The target is a DUF192 domain-containing protein from Betaproteobacteria.

Target sequence: MHKNAIKWHKMNKFLGINWIAGFLCTLVFATHNGNLIADPLLTYPIIINGMKLRVEVANEPETRAKGLMNRSVLANDRGMIFVFPSETRFSIWMKNTPIDLTVIFANKYGRIINIEHMTRNTLESHSPASPAMFAIEVSQESLIAKNAKPGDLIWGLEHVPSARN

Starting binder, a nanobody numbered sequentially along its chain: EVQLVESGGGLVQPGGSLTLSCAASGFTLRGRAAAWYRQAPGKKRELVAGIDDEGNTRYMDSVKGRFTISRDNAKNSVYLQMNSLRAEDTAVYYCATWDALAKVSPIVWGQGTLVTVSS

Predicted structure:
Amino acid sequence: MHKNAIKWHKMNKFLGINWIAGFLCTLVFATHNGNLIADPLLTYPIIINGMKLRVEVANEPETRAKGLMNRSVLANDRGMIFVFPSETRFSIWMKNTPIDLTVIFANKYGRIINIEHMTRNTLESHSPASPAMFAIEVSQESLIAKNAKPGDLIWGLEHVPSARN
Amino acid sequence: EVQLVESGGGLVQPGGSLTLSCAASGFTLRGRAAAWYRQAPGKKRELVAGIDDEGNTRYMDSVKGRFTISRDNAKNSVYLQMNSLRAEDTAVYYCATWDALAKVSPIVWGQGTLVTVSS
Repeated sequence: MHKNAIKWHKMNKFLGINWIAGFLCTLVFATHNGNLIADPLLTYPIIINGMKLRVEVANEPETRAKGLMNRSVLANDRGMIFVFPSETRFSIWMKNTPIDLTVIFANKYGRIINIEHMTRNTLESHSPASPAMFAIEVSQESLIAKNAKPGDLIWGLEHVPSARN
Repeated sequence: EVQLVESGGGLVQPGGSLTLSCAASGFTLRGRAAAWYRQAPGKKRELVAGIDDEGNTRYMDSVKGRFTISRDNAKNSVYLQMNSLRAEDTAVYYCATWDALAKVSPIVWGQGTLVTVSS
């Protein structure tokens, strides 16, 4: 069930433009002029150093830009994975991010490159030590943050939605 | 066509001064954070000074009081004034920018300018 990249004037007609009246807090689709909004409730399982993590996915420029900003809680078994269409260099910082996080950078094969501790609301830029395709943010208090190390392989990435841009 | 071009590097004696400039083309620096990094031979690239889109600055401890980062959005440029230079400041200096409003942003890097501090 991973047909996320479907773009569609048909989807727009089917869903209606103003239908996002999600006052019931249900799963919400909003499609406008080919822009898809990822479902924020969808999570995907990955495994890092034998430990399970359920990740929200940021695979579009807009979702990567938002990240975990303004998020005051992140459970130790939850995280966010940032996905690029290919290996690249990028900046992550903690502006408007009121929780301490650990970022795990991984190459296109899911092998961990480097890991950085990031203090809430700081403006220091954090980057992969070599081009990365994935960045995974977890709570600094999680066992993953304490035990993951460079060279570890992340399992389950094949089920995480890819990025087109 | 998106570029950062550094200039102002060169050979200087200890205690001397240099001004590095970084000009952006193909995009505006307005709304972006900028920083100067440096990399000495055999060492990792390290943050020297940063400036956000609102003008707030940060410096590594060893350059505090000697280096000043500034920006001029009208000239689409970032500067690093380096005073009281020491041999350990010898490195290739790189300008970098990223979207100041984004949690995660691609970095635009310059090609670097060499600063050599030698007696």

All structures and effects on binding here are computed predictions, and none has been measured.

## Variant 1

Had the binder carried K to Y at position 103 and V to A at position 104, both in CDR3, would it hold the target more firmly?

Result: No, it is predicted to hold less firmly than the start, which remains the running best. Binder K103 forms a salt bridge with target E137, while binder V104 nestles against target F82, F84, F90 and I92. The variant cannot be placed reliably on the target, and the effects of its two mutations cannot be separated.

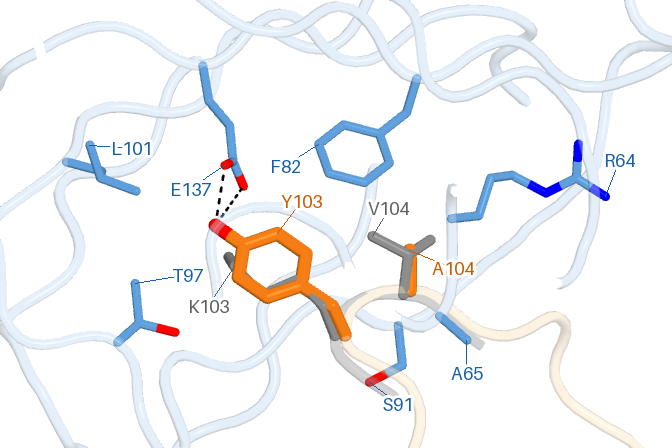
K to Y at position 103 and V to A at position 104, with old side chains gray, new ones orange, and target residues including F82 and E137 blue. The close-ups each come from a single predicted structure, whose polar contacts are dashed; the text counts only contacts that most of the models share.

## Variant 2

You are considering a variant with V to A at position 104 and I to L at position 107, both in CDR3. Does it bind better or worse than the running best?

Result: Better; predicted binding improves, and both mutations carry forward. Binder A104 keeps the backbone hydrogen bond to target R64 and still touches F82 and I92, but no longer F84 or F90. Binder L107 retains contact with target F90 and S91 and adds packing and a backbone hydrogen bond with R89.

Elsewhere, binder P106 meets target F84, and binder W109 meets target R89, although binder R45 also brings a like charge near that arginine. The loop may settle more fully along the target, but neither mutation can take sole credit.

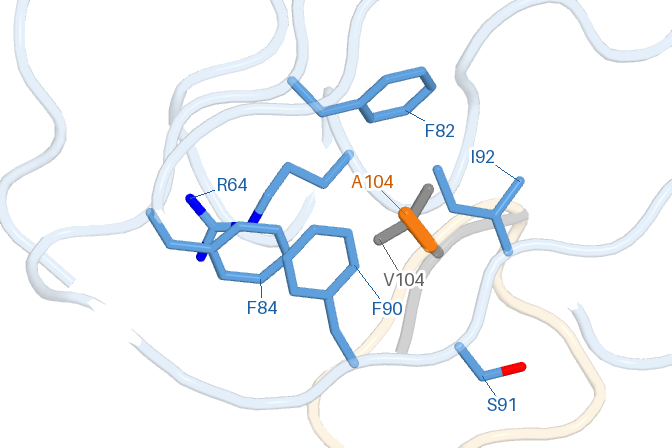
V to A at position 104, with target R64, F82, F84, F90 and I92.

## Variant 3

Does combining K to Y at position 103 with L to E at position 107 affect binding?

Result: It seems to: predicted binding weakens sharply, and the running best stands. The mutations remove the lysine that pairs with target E137 and put a charge where leucine lies against target F90. Either could be costly, but no dependable model of the complex emerges to show which.

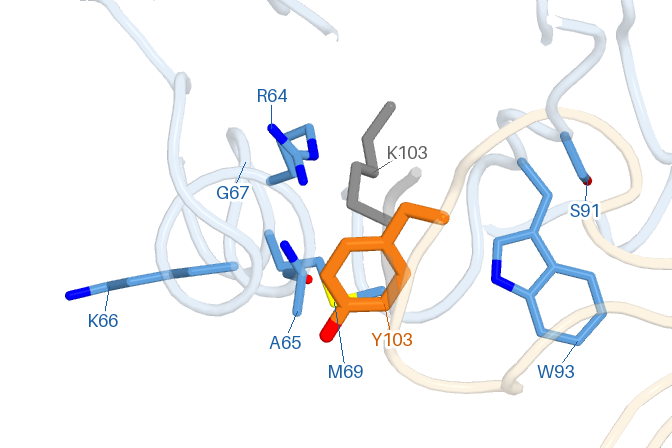
K to Y at position 103, overlaid on the earlier design's pose, with target A65, G67, M69 and W93.

## Variant 4

With A to V at position 102, in CDR3, would the binder grip more firmly?

Result: No, its predicted grip is weaker, so alanine stays. Binder A102 touches target A65 and hydrogen-bonds through its backbone to target W93. Valine branches right beside the backbone and might disturb that arrangement, though the variant's placement is too uncertain to confirm this.

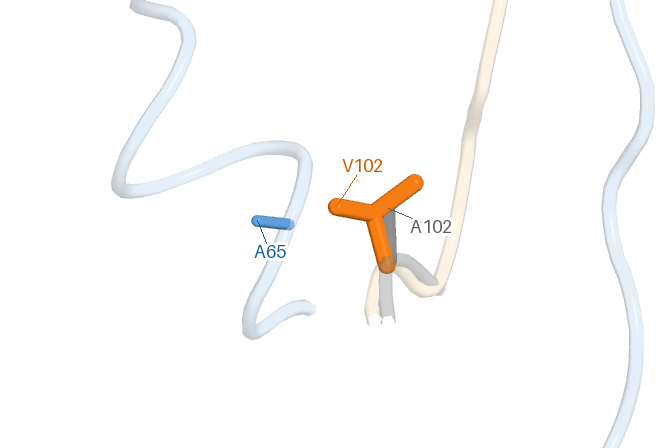
A to V at position 102, beside target A65.

## Variant 5

Suppose you could order A to L at position 33, in CDR1, together with K to G at position 103. Would binding be better or worse?

Result: Much worse in the prediction, and neither mutation is kept. Binder A33 rests against target W93, where leucine might crowd. Glycine removes the whole side chain that reaches target M69, F82, T97 and E137, and it tends to loosen a loop. With no trustworthy bound structure, the cause stays open.

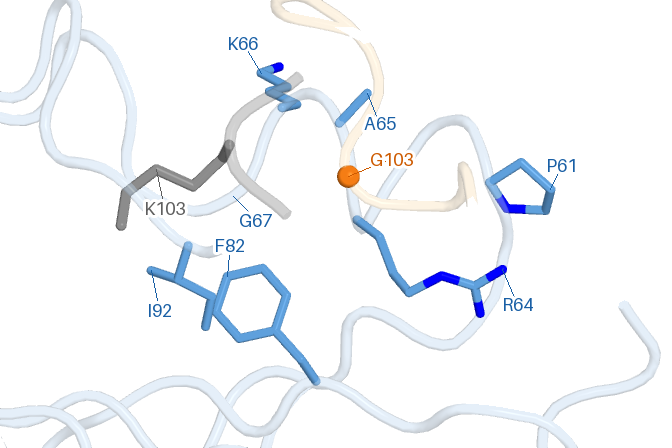
K to G at position 103, overlaid on the earlier design's pose, with target A65, G67, F82 and I92.

## Variant 6

Do K to R at position 103 and L to P at position 107 together change binding?

Result: They appear to: computed binding falls steeply, and both are set aside. Arginine keeps the positive charge that suits target E137 but has a broader tip. Proline lacks an amide hydrogen and could disrupt the backbone pairing with target R89. Both explanations are inferences, since the mutations come together and the binding geometry is unresolved.

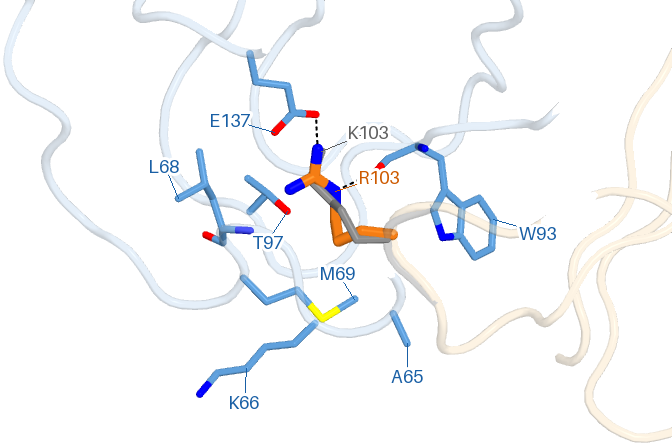
K to R at position 103, with target M69, W93, T97 and E137.

## Variant 7

Had CDR3 carried A to F at position 100 and L to D at position 107, would the hold be firmer?

Result: No, the expected hold is far weaker, leaving the running best unchanged. Binder A100 lies against target W93, where a phenyl ring may not fit. Aspartate is short and charged, an unlikely substitute for leucine beside target F90, even with positive R89 nearby. The prediction gives no clear placement, and neither mutation is isolated.

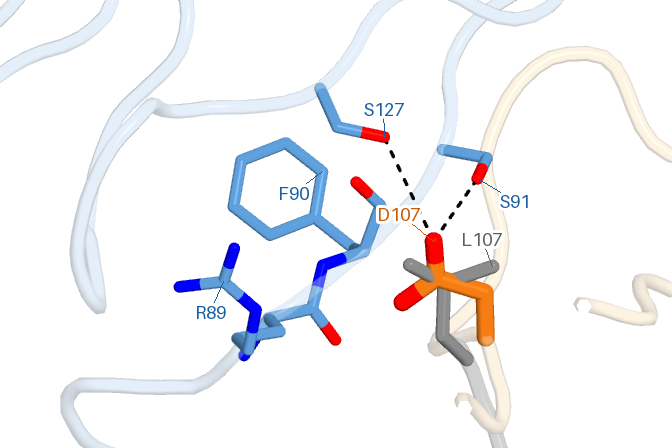
L to D at position 107, with target R89, F90, S91 and S127.

## Variant 8

You are weighing K to H at position 103. Does this variant bind better or worse than the running best?

Result: Neither; predicted binding is about the same, and lysine stays. Binder H103 preserves the backbone hydrogen bonds to target A65 and W93, adds contact with I92, and replaces the salt bridge to E137 with a hydrogen bond. This suggests that a well-fitting polar side chain can serve here without a salt bridge.

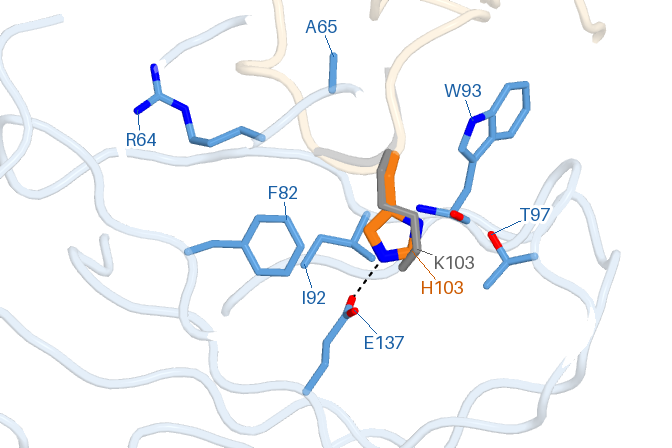
K to H at position 103, with target A65, I92, W93 and E137.

## Variant 9

Does A to P at position 102 make a difference to binding?

Result: It seems to: modelled binding weakens greatly, and alanine is retained. Binder A102 uses its backbone to hydrogen-bond with target W93. Proline's ring restricts backbone angles and may pull this stretch out of shape, although the new contacts cannot be established.

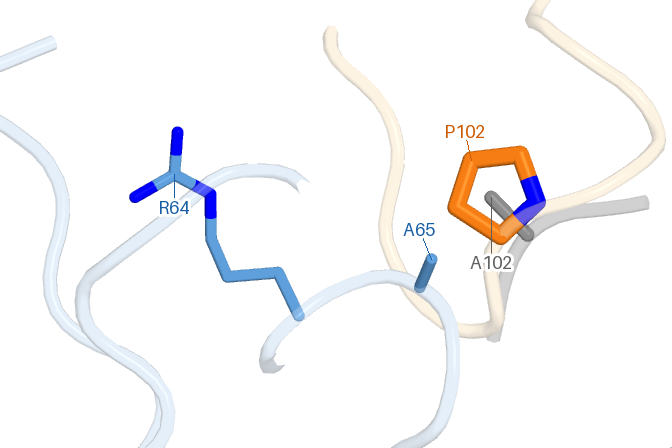
A to P at position 102, with target R64 and A65.

## Variant 10

Would the binder hold on more firmly with A to D at position 104?

Result: No, it is predicted to hold far less firmly, and the mutation is dropped. Binder A104 sits against hydrophobic target F82 and I92. No reliable bound arrangement emerges for aspartate, but stripping water from a charged group to place it against those residues would probably be costly.

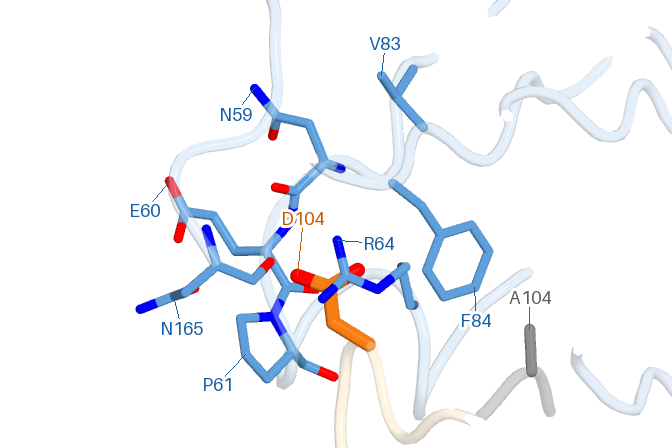
A to D at position 104, overlaid on the earlier design's pose, with target P61, R64, V83 and F84.

## Variant 11

If you order L to H at position 107, should you expect better or worse binding?

Result: Neither; computed binding is about level, so leucine stays. Binder H107 keeps the backbone pairing with target R89 and the contact with F90, and adds hydrogen bonding to S91. However, binder A33 and D52 lose touch with target W93, and binder D53 loses its salt bridge to target K95. The gains and losses may cancel.

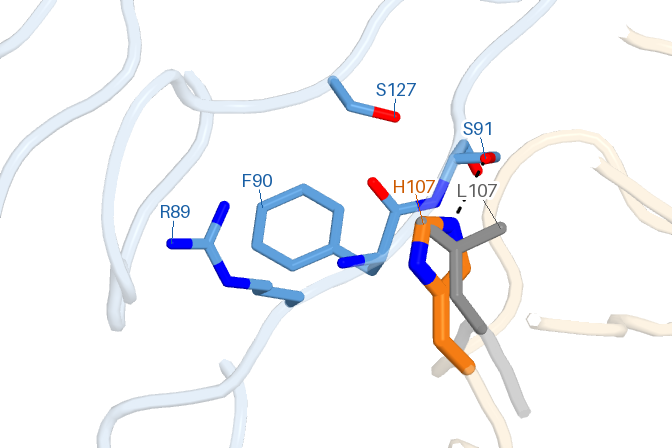
L to H at position 107, with target R89, F90 and S91.

## Variant 12

Does P to Y at position 106, in CDR3, affect how the binder binds?

Result: It appears to: predicted binding improves, and this becomes the running best. Proline touches target F84, while tyrosine reaches both F84 and T88. The larger, aromatic side chain probably covers this patch better. Binder R45 also no longer sits close to target R89, which may ease repulsion between their positive charges.

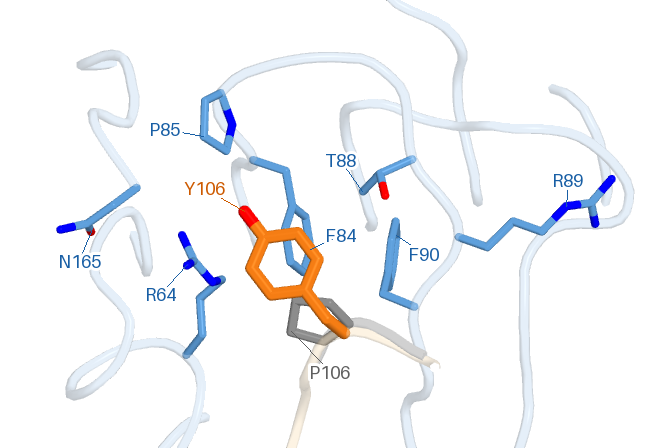
P to Y at position 106, with target F84, P85, T88 and N165.

## Variant 13

With binder Y106 now in place, would A to P at position 102 give a firmer hold?

Result: No, the predicted hold is again far weaker, and alanine stays. Alanine's contacts with target A65 and W93 give way to a complex that cannot be modelled with confidence. The same outcome in two backgrounds suggests that proline is a poor match for this part of the loop.

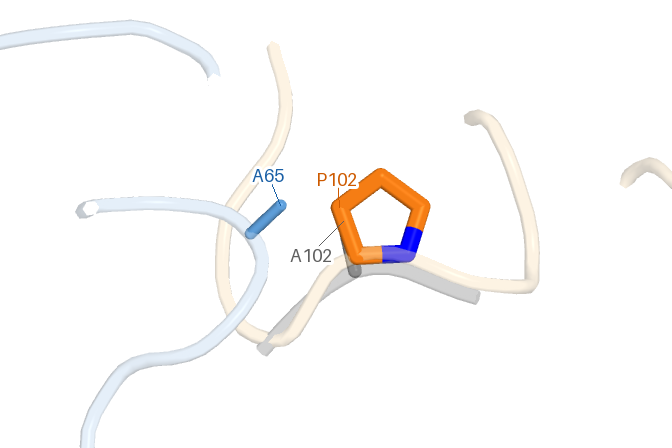
A to P at position 102, beside target A65.

## Variant 14

You are deciding whether to order K to Y at position 103 on its own. Does it bind better or worse than the running best?

Result: Worse; predicted binding drops, and lysine is kept. Binder Y103 maintains the backbone pairing with target A65 and W93 and gains contact with K66, L68 and I92. It trades the salt bridge to target E137 for a hydrogen bond and loses the side-chain hydrogen bond to the backbone of target W93. Histidine keeps that last bond, so its loss, or tyrosine's bulk, may explain the difference.

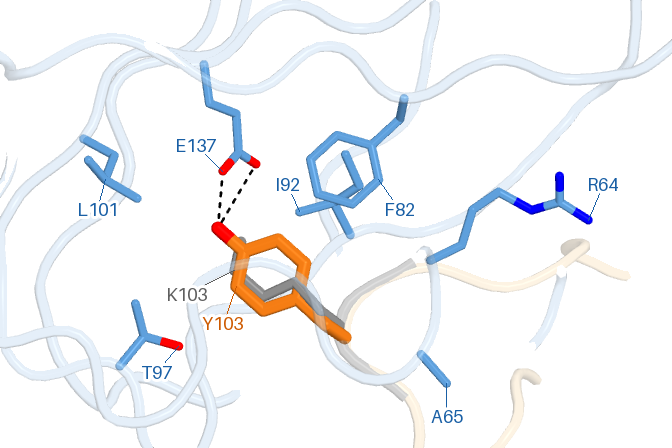
K to Y at position 103, with target F82, I92, T97 and E137.

## Variant 15

Does N to H at position 56, in CDR2, alter binding?

Result: It does not appear to in the prediction, and the running best stands. Binder N56 only grazes target L123, and histidine makes no lasting contact. Binder D52 also loses contact with target W93, without evident cost. Position 56 probably lies too near the edge of the interface to contribute much.

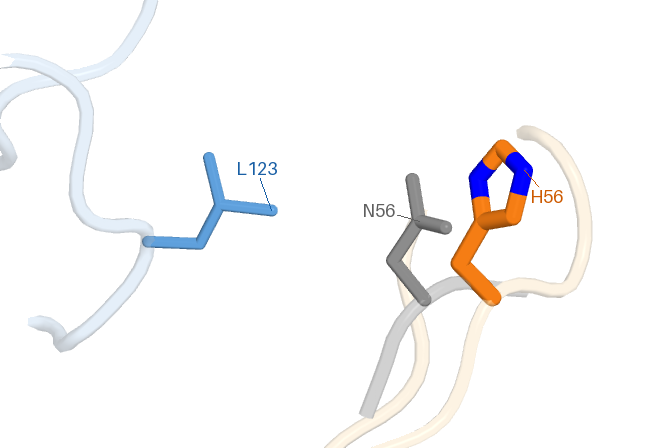
N to H at position 56, with target L123.

## Variant 16

Had CDR2 carried R to V at position 58, would the binder hold more firmly?

Result: Yes, it is predicted to hold more firmly, and the mutation carries forward. Binder R58 touches target L123 and forms a salt bridge with E124. Valine gives up the bridge and rests against both residues. A compact hydrophobic group may suit this leucine better, while a salt bridge can yield little once water is displaced and a long side chain is immobilized.

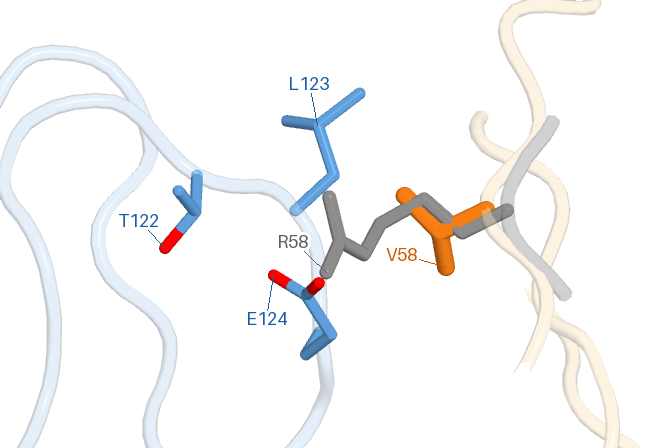
R to V at position 58, with target T122, L123 and E124.

## Variant 17

Consider ordering A to Y at position 102. Is binding better or worse than with the running best?

Result: Neither; modelled binding is about the same, and alanine remains. Binder Y102 keeps the contact with target A65 and the backbone hydrogen bond to W93, and extends to P61 and R64. There seems to be room for a large side chain, though the added contacts bring no clear benefit.

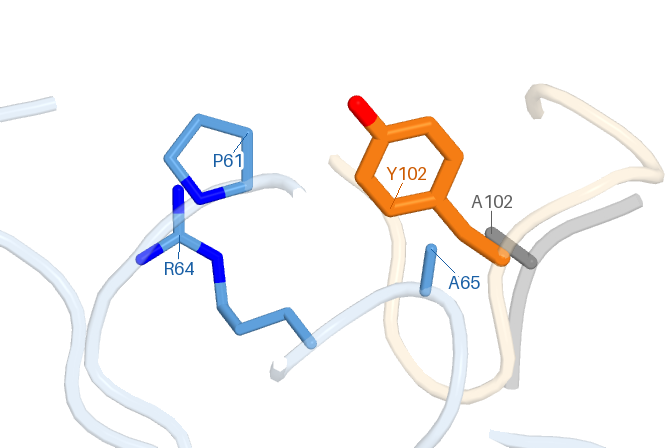
A to Y at position 102, with target P61, R64 and A65.

## Variant 18

Does A to K at position 102 have any effect on binding?

Result: It seems to: predicted binding weakens greatly, and the mutation is not kept. Like alanine, lysine touches target A65 and bonds through its backbone to W93, so the contacts do not explain the loss. Repulsion from nearby target R64 is one possibility.

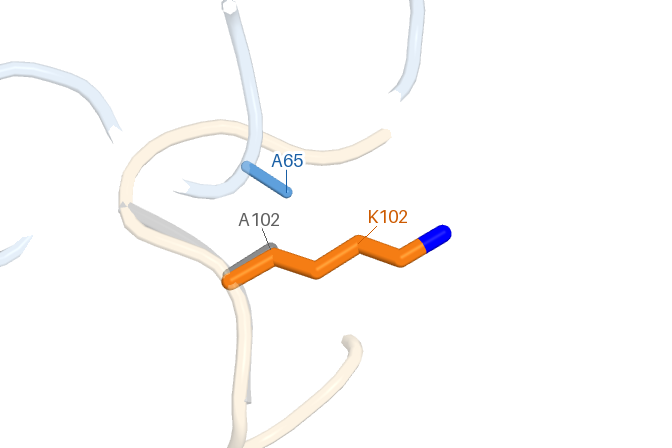
A to K at position 102, beside target A65.

## What this target wants

The overall best is variant 16, predicted to bind far better than the start, with a confidently modelled interface. It carries R to V at position 58, V to A at position 104, P to Y at position 106 and I to L at position 107.

Final sequence: EVQLVESGGGLVQPGGSLTLSCAASGFTLRGRAAAWYRQAPGKKRELVAGIDDEGNTVYMDSVKGRFTISRDNAKNSVYLQMNSLRAEDTAVYYCATWDALAKASYLVWGQGTLVTVSS

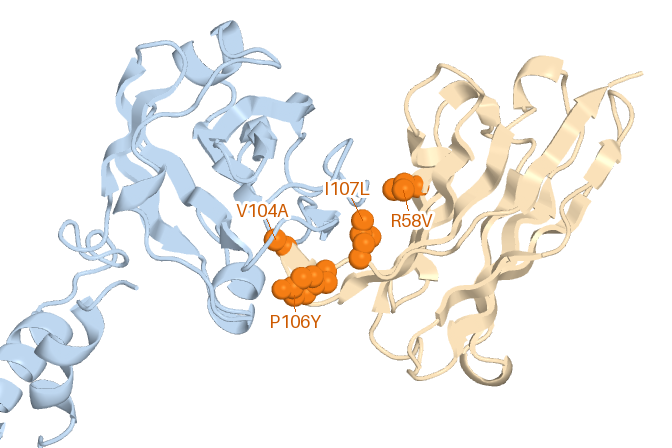
The whole final complex, with the target pale blue, the binder pale orange and side chains that differ from the start as orange spheres.

The predictions favor a CDR3 whose positions 102 to 107 carry the interface, using backbone hydrogen bonds to target R64, A65, R89, S91 and W93. Around this stretch, binder A33, D52 and W98 contact target W93, and binder D52 and D53 form salt bridges with target K95, though none of these supporting residues is tested alone.

On the binder, position 102 accepts alanine or tyrosine. Position 103 suits lysine or histidine, which bond to both target E137 and the backbone of target W93. Small, nonpolar alanine at 104 is favored together with leucine at 107, where histidine does about as well. Position 106 benefits from aromatic tyrosine against target F84, and position 58 from compact valine against target L123.

The predictions argue against proline, lysine or valine at 102, tyrosine at 103 and aspartate at 104. Proline or acidic residues at 107, glycine or arginine at 103, leucine at 33 and phenylalanine at 100 are also suspect, but appear only in paired mutations. Overall, the predictions favor side chains that preserve the loop's backbone pairing and match the local chemistry, since extra contacts alone do not ensure a gain.